A helical minibinder for a bacterial tetratricopeptide repeat protein

The target is a bacterial tetratricopeptide repeat protein, or possibly one domain of it. The binding site spans several helices and the loops between them, and its surface is rich in acidic and aromatic side chains.

Target sequence: MKEYQKAKVIFEKLLSEYPDRMRLLLCIAYCEVYLGNKEEAIYYLKKVEVGQDEKYYLTTDDIADYQVFEAYYVLGEYDLFLEECEKVILDYYFADWEHYYYTLWLKNKYEKFYECVSKYKDEILQNIEETKMDDDFSCEEEKQDYIKSYEEDLEKLITMSNKIQNENYKPIIKLELYPEYGCFLVDCIRHNF

The binder has 63 residues and forms two helices joined by a loop.

Starting binder: GLLERFERRLHRLAYAIYRAKRSIRENGGRPTPAVAARLRQAILDYIEVSREALEAYERGEIQ

Modelled complex:
Amino acid sequence: MKEYQKAKVIFEKLLSEYPDRMRLLLCIAYCEVYLGNKEEAIYYLKKVEVGQDEKYYLTTDDIADYQVFEAYYVLGEYDLFLEECEKVILDYYFADWEHYYYTLWLKNKYEKFYECVSKYKDEILQNIEETKMDDDFSCEEEKQDYIKSYEEDLEKLITMSNKIQNENYKPIIKLELYPEYGCFLVDCIRHNF
Amino acid sequence: GLLERFERRLHRLAYAIYRAKRSIRENGGRPTPAVAARLRQAILDYIEVSREALEAYERGEIQ
Repeated sequence: MKEYQKAKVIFEKLLSEYPDRMRLLLCIAYCEVYLGNKEEAIYYLKKVEVGQDEKYYLTTDDIADYQVFEAYYVLGEYDLFLEECEKVILDYYFADWEHYYYTLWLKNKYEKFYECVSKYKDEILQNIEETKMDDDFSCEEEKQDYIKSYEEDLEKLITMSNKIQNENYKPIIKLELYPEYGCFLVDCIRHNF
Repeated sequence: GLLERFERRLHRLAYAIYRAKRSIRENGGRPTPAVAARLRQAILDYIEVSREALEAYERGEIQ
């Protein structure tokens, strides 16, 4: 609690020096989420634009879409969360699967829930079969590593789906104040090639 | 054919990138050194295979 208040004061001071910087707006929003200031958090989240910050171009602070919509999930603003998720590709990262599926179930969107689970199950099964038949691996061990990873993904999907439906499972998301992964890795790769 | 082989290689590398990003996410948004190295290498490999596919296309070896 004290740590978020201290961080918020620092971010607000920086925001006065760098008005409308998207990373700062997001960081303040995250502080407001954990301070319990829901309306203030939403105010800042709605100002955050995903992608490269147009005003502070040349920074490494690109904003990922999940950094915005996960904050709505943590706030319990499930309609806003679903609205933001529908703006992006449903084949998004693993974290989008659990809390997105949970929210669909919570909001009685059962047809969509089953459609998404079935789609990813079929995709994983197809990837397993294609990998088994692929002869373009450097060695059998590499091939089996991919198959094992797909099999683990399949088990996770089925388990998550069952837990949401039958065990009152609510995924827990911790909001982290990190740069967008792609931006972080792109900068590291370009400077460390 | 050759195009299909490039597509399979790229698909495999895209999945390797996805796995690494998922591992980072599951570790609270922080990569371990091993995961960061795997992610970096998968991205570099993806770029190289993409370059090879473009060159094959330019030579008329794929459509």

All structures and effects on binding described here come from computation, not experiment. Each step makes one or more swaps in the binder and is compared with the best design so far, the incumbent.

The first step is Arg12→Gln, in helix 1. This arginine forms a salt bridge with the target's Asp134, hydrogen-bonds to the backbone of Asp136 and packs against Phe137 and Tyr146. Predicted binding is much weaker, and the variant cannot be placed reliably. Glutamine probably lacks the charge and reach to serve both the acidic loop and the rings.

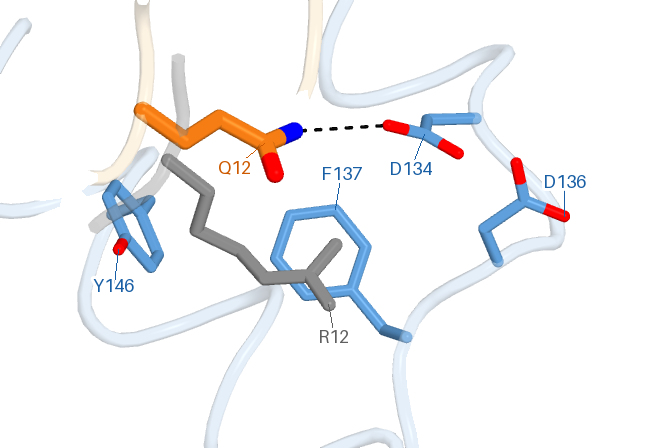
Arg12→Gln near the target's Asp134, Asp136, Phe137 and Tyr146, with the old side chain gray, the new one orange and target residues blue. Dashes in these pictures mark polar contacts in a single prediction; a bond that most other predictions lack is treated as absent in the text.

Step 2 combines Arg8→Glu, Ala16→Val and Glu26→Gln in helix 1. The old residues respectively graze the target's Asp134, graze Tyr146 and pair with Lys156. The set is expected to reduce affinity sharply, and no dependable pose emerges. An acid near Asp134 and a lost salt bridge are both plausible causes.

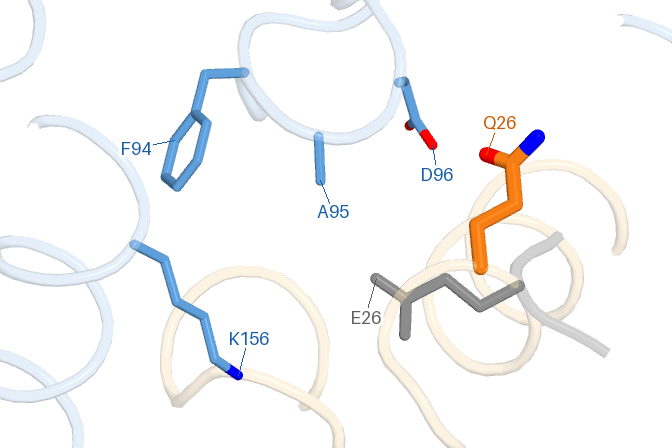
Glu26→Gln with the target's Asp96 and Lys156.

Step 3 makes Arg25→Val and Arg40→Leu. Arg25, in helix 1, lies against the target's Tyr66 and pairs with Glu70 and Asp96, while Arg40 in helix 2 has no regular partner. The modelled interface deteriorates. Neither new residue holds a contact, and the binder shifts, its Arg19 gaining the target's Glu152 and its Tyr15 losing a hydrogen bond to Ser149. The missing Arg25 contacts are the likelier cause.

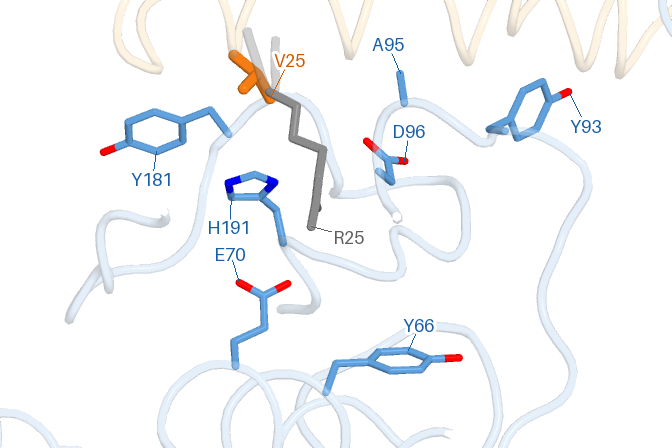
Arg25→Val with the target's Tyr66, Glu70 and Asp96.

In step 4, Arg22→Lys accompanies Leu44→Phe. Arg22, in helix 1, bridges to the target's Asp153 but sits near the like charge of Lys156, and Leu44 in helix 2 has no lasting contact. The pair is predicted to be tolerated, with no gain to displace the incumbent. Lys22 trades the bridge for packing on the target's Asp96, still near Lys156, and Phe44 finds no partner. Keeping the positive charge may be enough here.

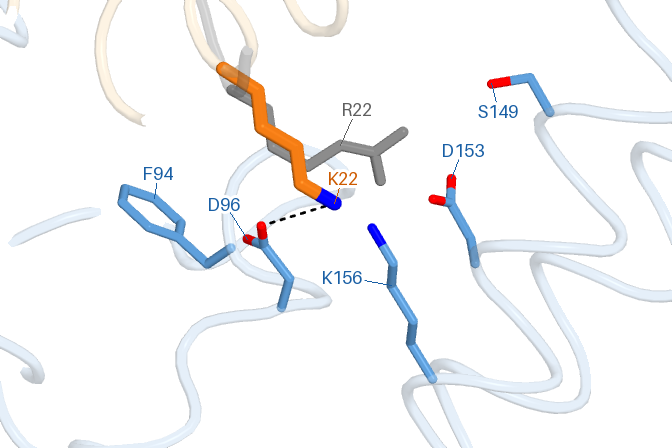
Arg22→Lys among the target's Asp96, Asp153 and Lys156.

Step 5 tries Arg8→Leu and Lys21→His, at helix 1 positions that only brush the target's Asp134 and Tyr181. The variant scores far below the incumbent and has no trustworthy pose. Such light contacts do not explain the drop, although losing positive charge opposite an acidic surface might.

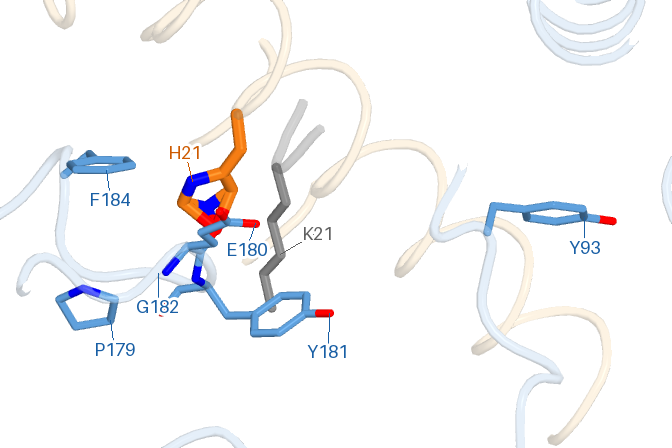
Lys21→His near the target's Tyr93, Glu180 and Tyr181.

Step 6 is Arg19→Glu, in helix 1, where the arginine pairs with the target's Asp145 and rests on Tyr146. The swap is predicted to be damaging, and the binder's placement becomes uncertain. Reversing the charge presumably turns attraction into repulsion.

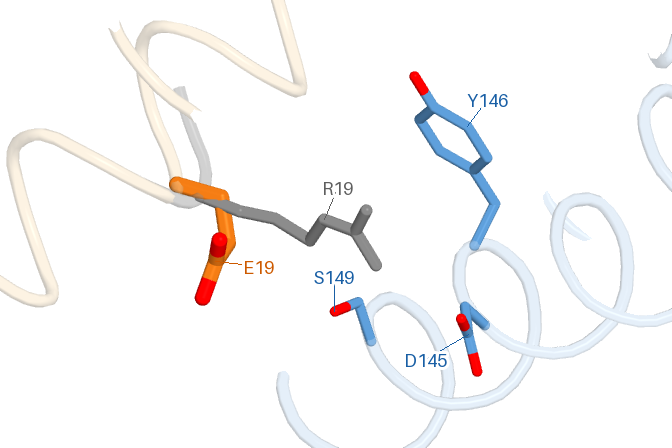
Arg19→Glu with the target's Asp145, Tyr146 and Ser149.

Step 7 brings Arg30→Trp and Leu44→Met. Arg30, in the loop, leans on the target's Tyr178, whereas Leu44 has no steady partner. Predicted binding is essentially unchanged, and the incumbent stays. Neither replacement engages the target, and in the shifted pose the binder's Arg25 leaves the target's Tyr66. These packing contacts appear dispensable at this stage.

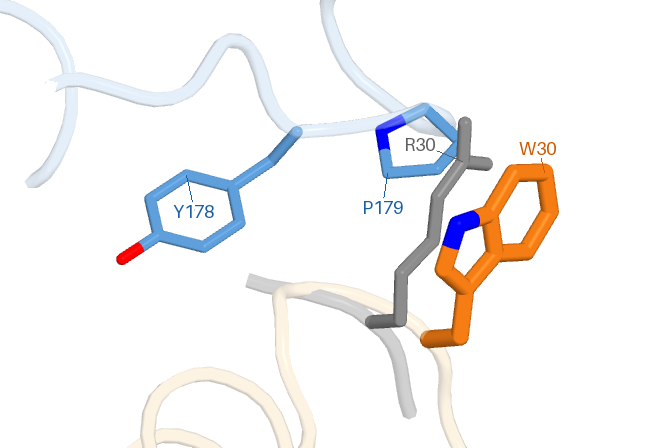
Arg30→Trp beside the target's Tyr178 and Pro179.

Step 8 pairs Tyr18→Trp with Glu52→Gln. Tyr18, in helix 1, packs on the target's Tyr93, and Glu52 in helix 2 makes no consistent contact. The modelled interface improves, and this variant becomes the incumbent. Trp18 keeps the target's Tyr93, extends over Ala95 and Asp96, and hydrogen-bonds to Asp96. As the pose adjusts, the binder's Arg19 gains the target's Glu152, while Tyr15 loses a hydrogen bond to Ser149 and Arg25 leaves Tyr66. The broad indole ring and its NH donor offer a likely explanation, though Gln52, also without a partner, may contribute by removing a negative charge.

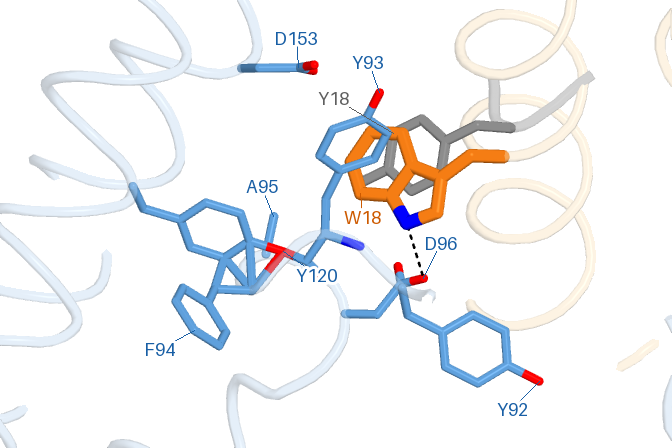
Tyr18→Trp with the target's Tyr93, Ala95 and Asp96.

Step 9 is Pro31→Ala, at a loop position that now has no stable target contact. The variant scores level with the incumbent and is not kept. The pose moves, but alanine also finds no partner, so the proline ring seems unnecessary.

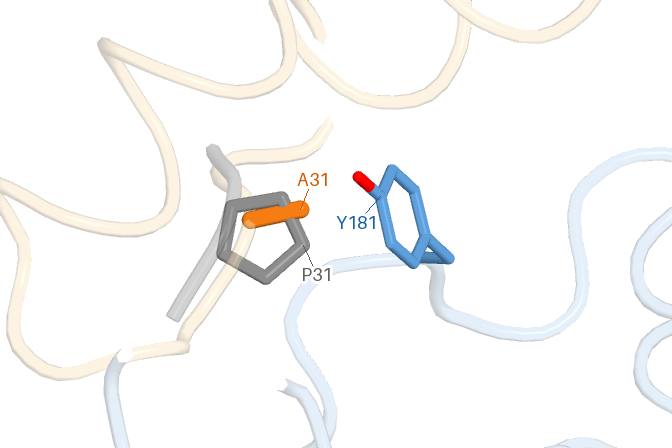
Pro31→Ala near the target's Tyr181.

Step 10 changes helix 1 with Arg12→Glu, Tyr15→Phe and Arg22→Phe. Arg12 holds the target's Asp134 loop, and Arg22 pairs with Asp153. Tyr15 nestles among the target's Tyr93, Tyr146, Ser149 and Tyr150, hydrogen-bonding to Asp153 and the Ser149 backbone. Together the swaps are expected to reduce affinity greatly, and no reliable pose remains. Charge reversal at 12 could suffice, given the first step, but the lost hydroxyl at 15 and charge at 22 may add to it.

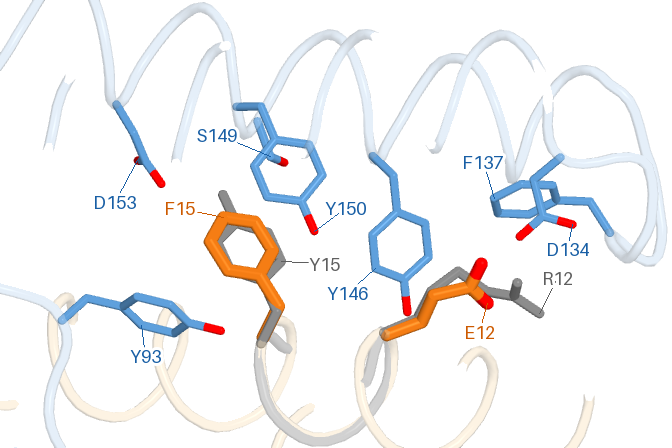
Tyr15→Phe and Arg12→Glu overlaid on the incumbent's pose, with the target's Asp134, Tyr146, Tyr150 and Asp153.

Step 11 makes His11→Glu, Trp18→Tyr and Pro31→Ala. His11, in helix 1, hydrogen-bonds to the target's Asn127, Trp18 covers Tyr93, Ala95 and Asp96, and Pro31 is unengaged. Predicted binding is weaker. The pose shifts, Glu11 and Ala31 lack partners, and Tyr18 retains the target's Tyr93 and Ala95 but not Asp96. This fits a preference for tryptophan, although the change at 11 could share the blame.

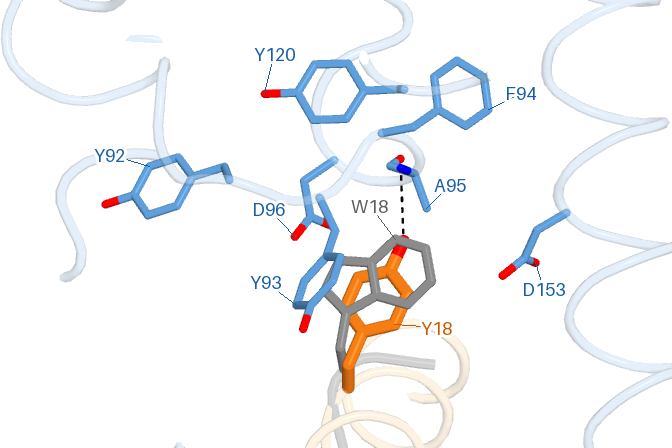
Trp18→Tyr with the target's Tyr93, Ala95 and Asp96.

Step 12 combines Arg8→Leu and Gly28→Leu. In the incumbent, Arg8 forms a salt bridge with the target's Asp134, and Gly28 in the loop skims Glu176. The combination is predicted to be damaging. Both leucines make only glancing contact with those same residues, and the binder's Arg9 stops packing on the target's Asp136. The lost bridge is a likely cause, though replacing glycine might also strain the loop.

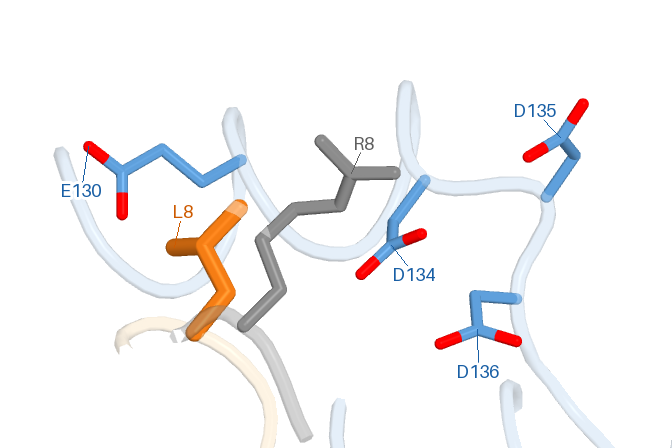
Arg8→Leu with the target's Asp134, Asp135 and Asp136.

Step 13 is Ala16→Leu, in helix 1, where the methyl group scarcely reaches the target's Tyr146. The swap is expected to enhance affinity and joins the incumbent. Leu16 packs against that ring, and the pose shifts so that the binder's Arg12 also pairs with the target's Asp136. Leucine probably fills space that alanine leaves open. The valine of step 2 is shorter and less suited to a helix, but its companion swaps obscure its effect.

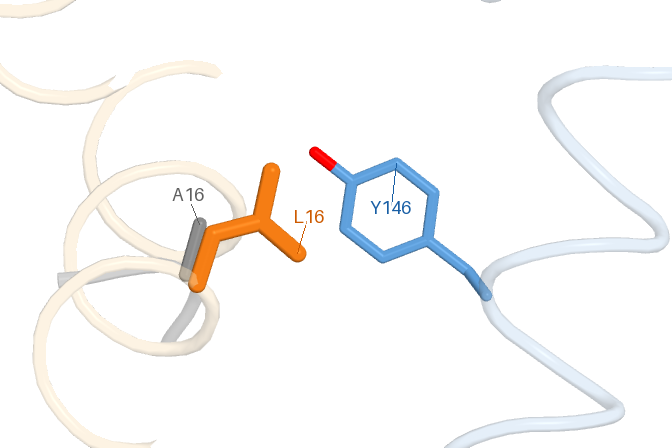
Ala16→Leu beside the target's Tyr146.

Step 14 introduces Arg12→Ser, Arg40→Lys and Ile43→His. Arg12 now bridges to the target's Asp134 and Asp136 and lies on Phe137 and Tyr146, while the two helix 2 residues have no regular contacts. The modelled interface deteriorates severely, leaving no credible pose. Serine is small and uncharged, so the loss of Arg12 is again the leading suspect.

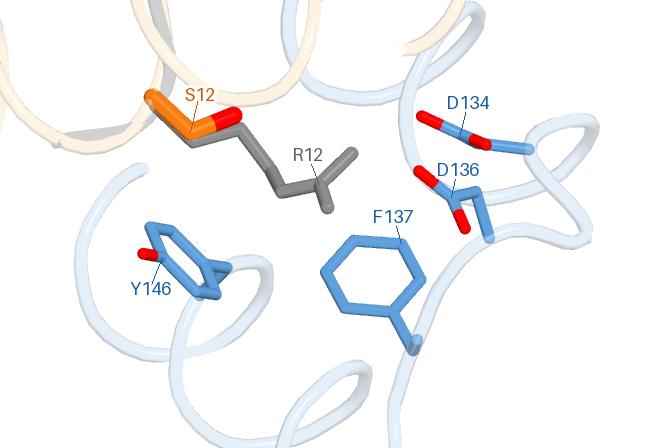
Arg12→Ser overlaid on the incumbent's pose, with the target's Asp134, Asp136, Phe137 and Tyr146.

Step 15 groups Pro31→Ala in the loop with Ala34→Glu and Ile47→Glu in helix 2. None of the old residues touches the target consistently. The group is predicted to be advantageous, and all three swaps are carried forward. The new residues also lack steady partners, so contacts do not explain the gain. Pro31→Ala alone was neutral earlier, and the glutamates might help by stabilizing the arginine-rich binder itself.

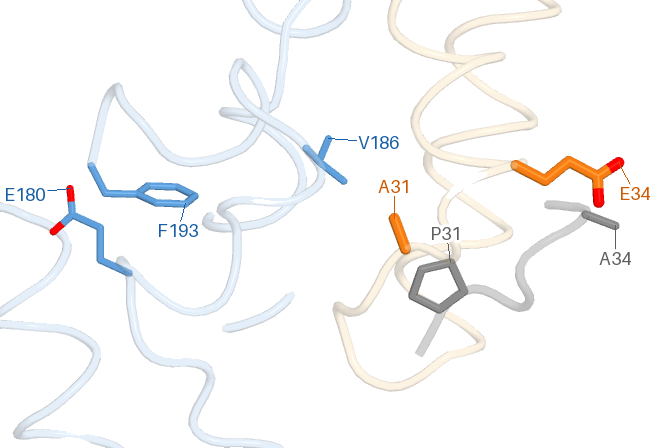
Pro31→Ala and Ala34→Glu with the target's Glu180, Val186 and Phe193.

Step 16 makes Ile17→Glu and Arg22→Lys in helix 1. Ile17 packs on the target's Leu58, and Arg22 contacts Asp96 and pairs with Asp153, close to Lys156. The variant scores below the incumbent. Glu17 has no partner, and Lys22 moves its bridge to the target's Asp96. The shifted binder gains contacts through its Trp18, Arg25 and Arg38, but its Lys21 releases the target's Asp62 and Tyr57 backbone, and its Glu26 releases Lys156. Since Lys22 was tolerated in step 4, the lost hydrophobic contact at 17 is the more probable cause.

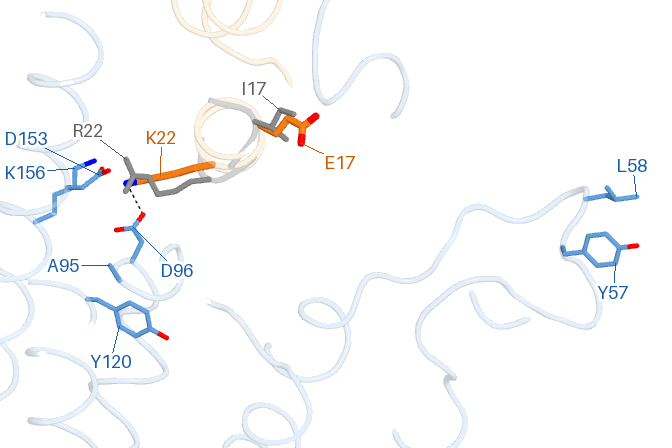
Arg22→Lys and Ile17→Glu with the target's Leu58, Asp96, Asp153 and Lys156.

Step 17 tries Tyr15→Trp, Arg30→Lys and Leu39→Lys. Tyr15 sits among the target's Tyr146, Ser149 and Tyr150 and bonds to Asp153, Arg30 now engages Glu176 and Tyr178, and Leu39 in helix 2 has no steady contact. Predicted binding is far weaker, with no dependable placement. Tryptophan may be too bulky for this niche and, like phenylalanine, lacks the hydroxyl, but the lysines cannot be cleared.

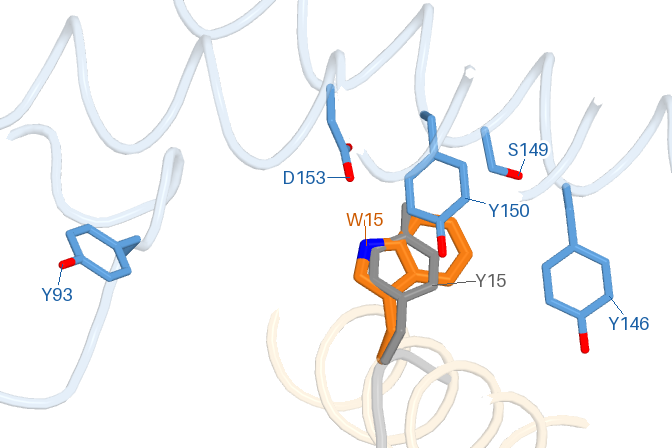
Tyr15→Trp among the target's Tyr146, Ser149, Tyr150 and Asp153.

Step 18 is Arg8→Gln, replacing a side chain that packs and pairs with the target's Asp134. The swap is expected to reduce affinity and is set aside. Gln8 hardly reaches that aspartate. The binder shifts, picking up the target's Glu180 and Tyr181 but losing Tyr57, Leu58 and Asp62. Positive charge at 8 apparently helps hold the helix in position, in keeping with every earlier swap there.

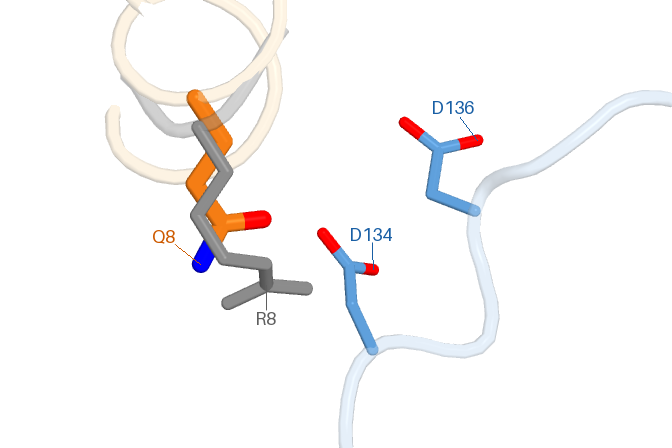
Arg8→Gln with the target's Asp134 and Asp136.

The best design is the incumbent from step 15, carrying Ala16→Leu, Tyr18→Trp, Pro31→Ala, Ala34→Glu, Ile47→Glu and Glu52→Gln. Its predicted binding is far stronger than that of the starting binder, and its interface is modelled with confidence.

Final binder: GLLERFERRLHRLAYLIWRAKRSIRENGGRATPEVAARLRQAILDYEEVSRQALEAYERGEIQ

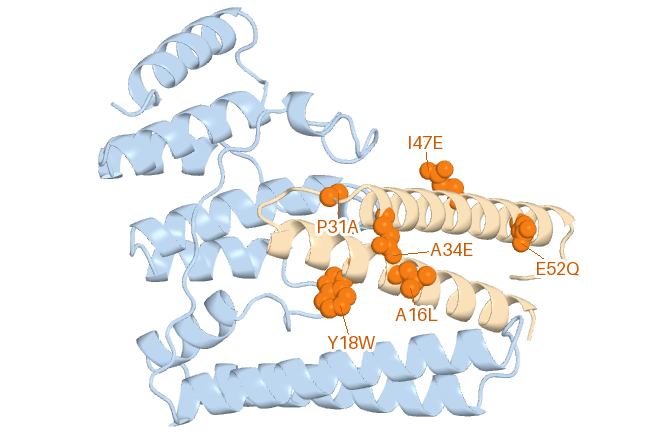
The final complex, with the target pale blue, the binder pale orange and side chains that differ from the start as orange spheres.

The predictions favor a binder whose first helix presents long, positive side chains to the target's acids. The clearest cases are Arg12 and Arg8 at the target's Asp134 loop, and Arg19, which finishes paired with Glu152 and Asp153. With less direct evidence, they favor the binder's Lys21 at the target's Asp62, Arg25 at Asp96, a positive residue at 22, and Glu26 opposite Lys156.

Between these charges, the models prefer closely fitted aromatic and aliphatic groups. Leu16 covers the target's Tyr146, Trp18 finishes against Tyr92 and Asp96, Ile17 meets Leu58, and Tyr15 combines ring packing with a hydrogen bond to Asp153. Of these positions, only 16 is tested alone. The binder's loop and second helix appear more permissive, accepting glutamates at 34 and 47. The predictions argue against neutralizing or reversing the charges at 8 and 12, placing an acid at 17 or 19, and exchanging Tyr15 for another ring.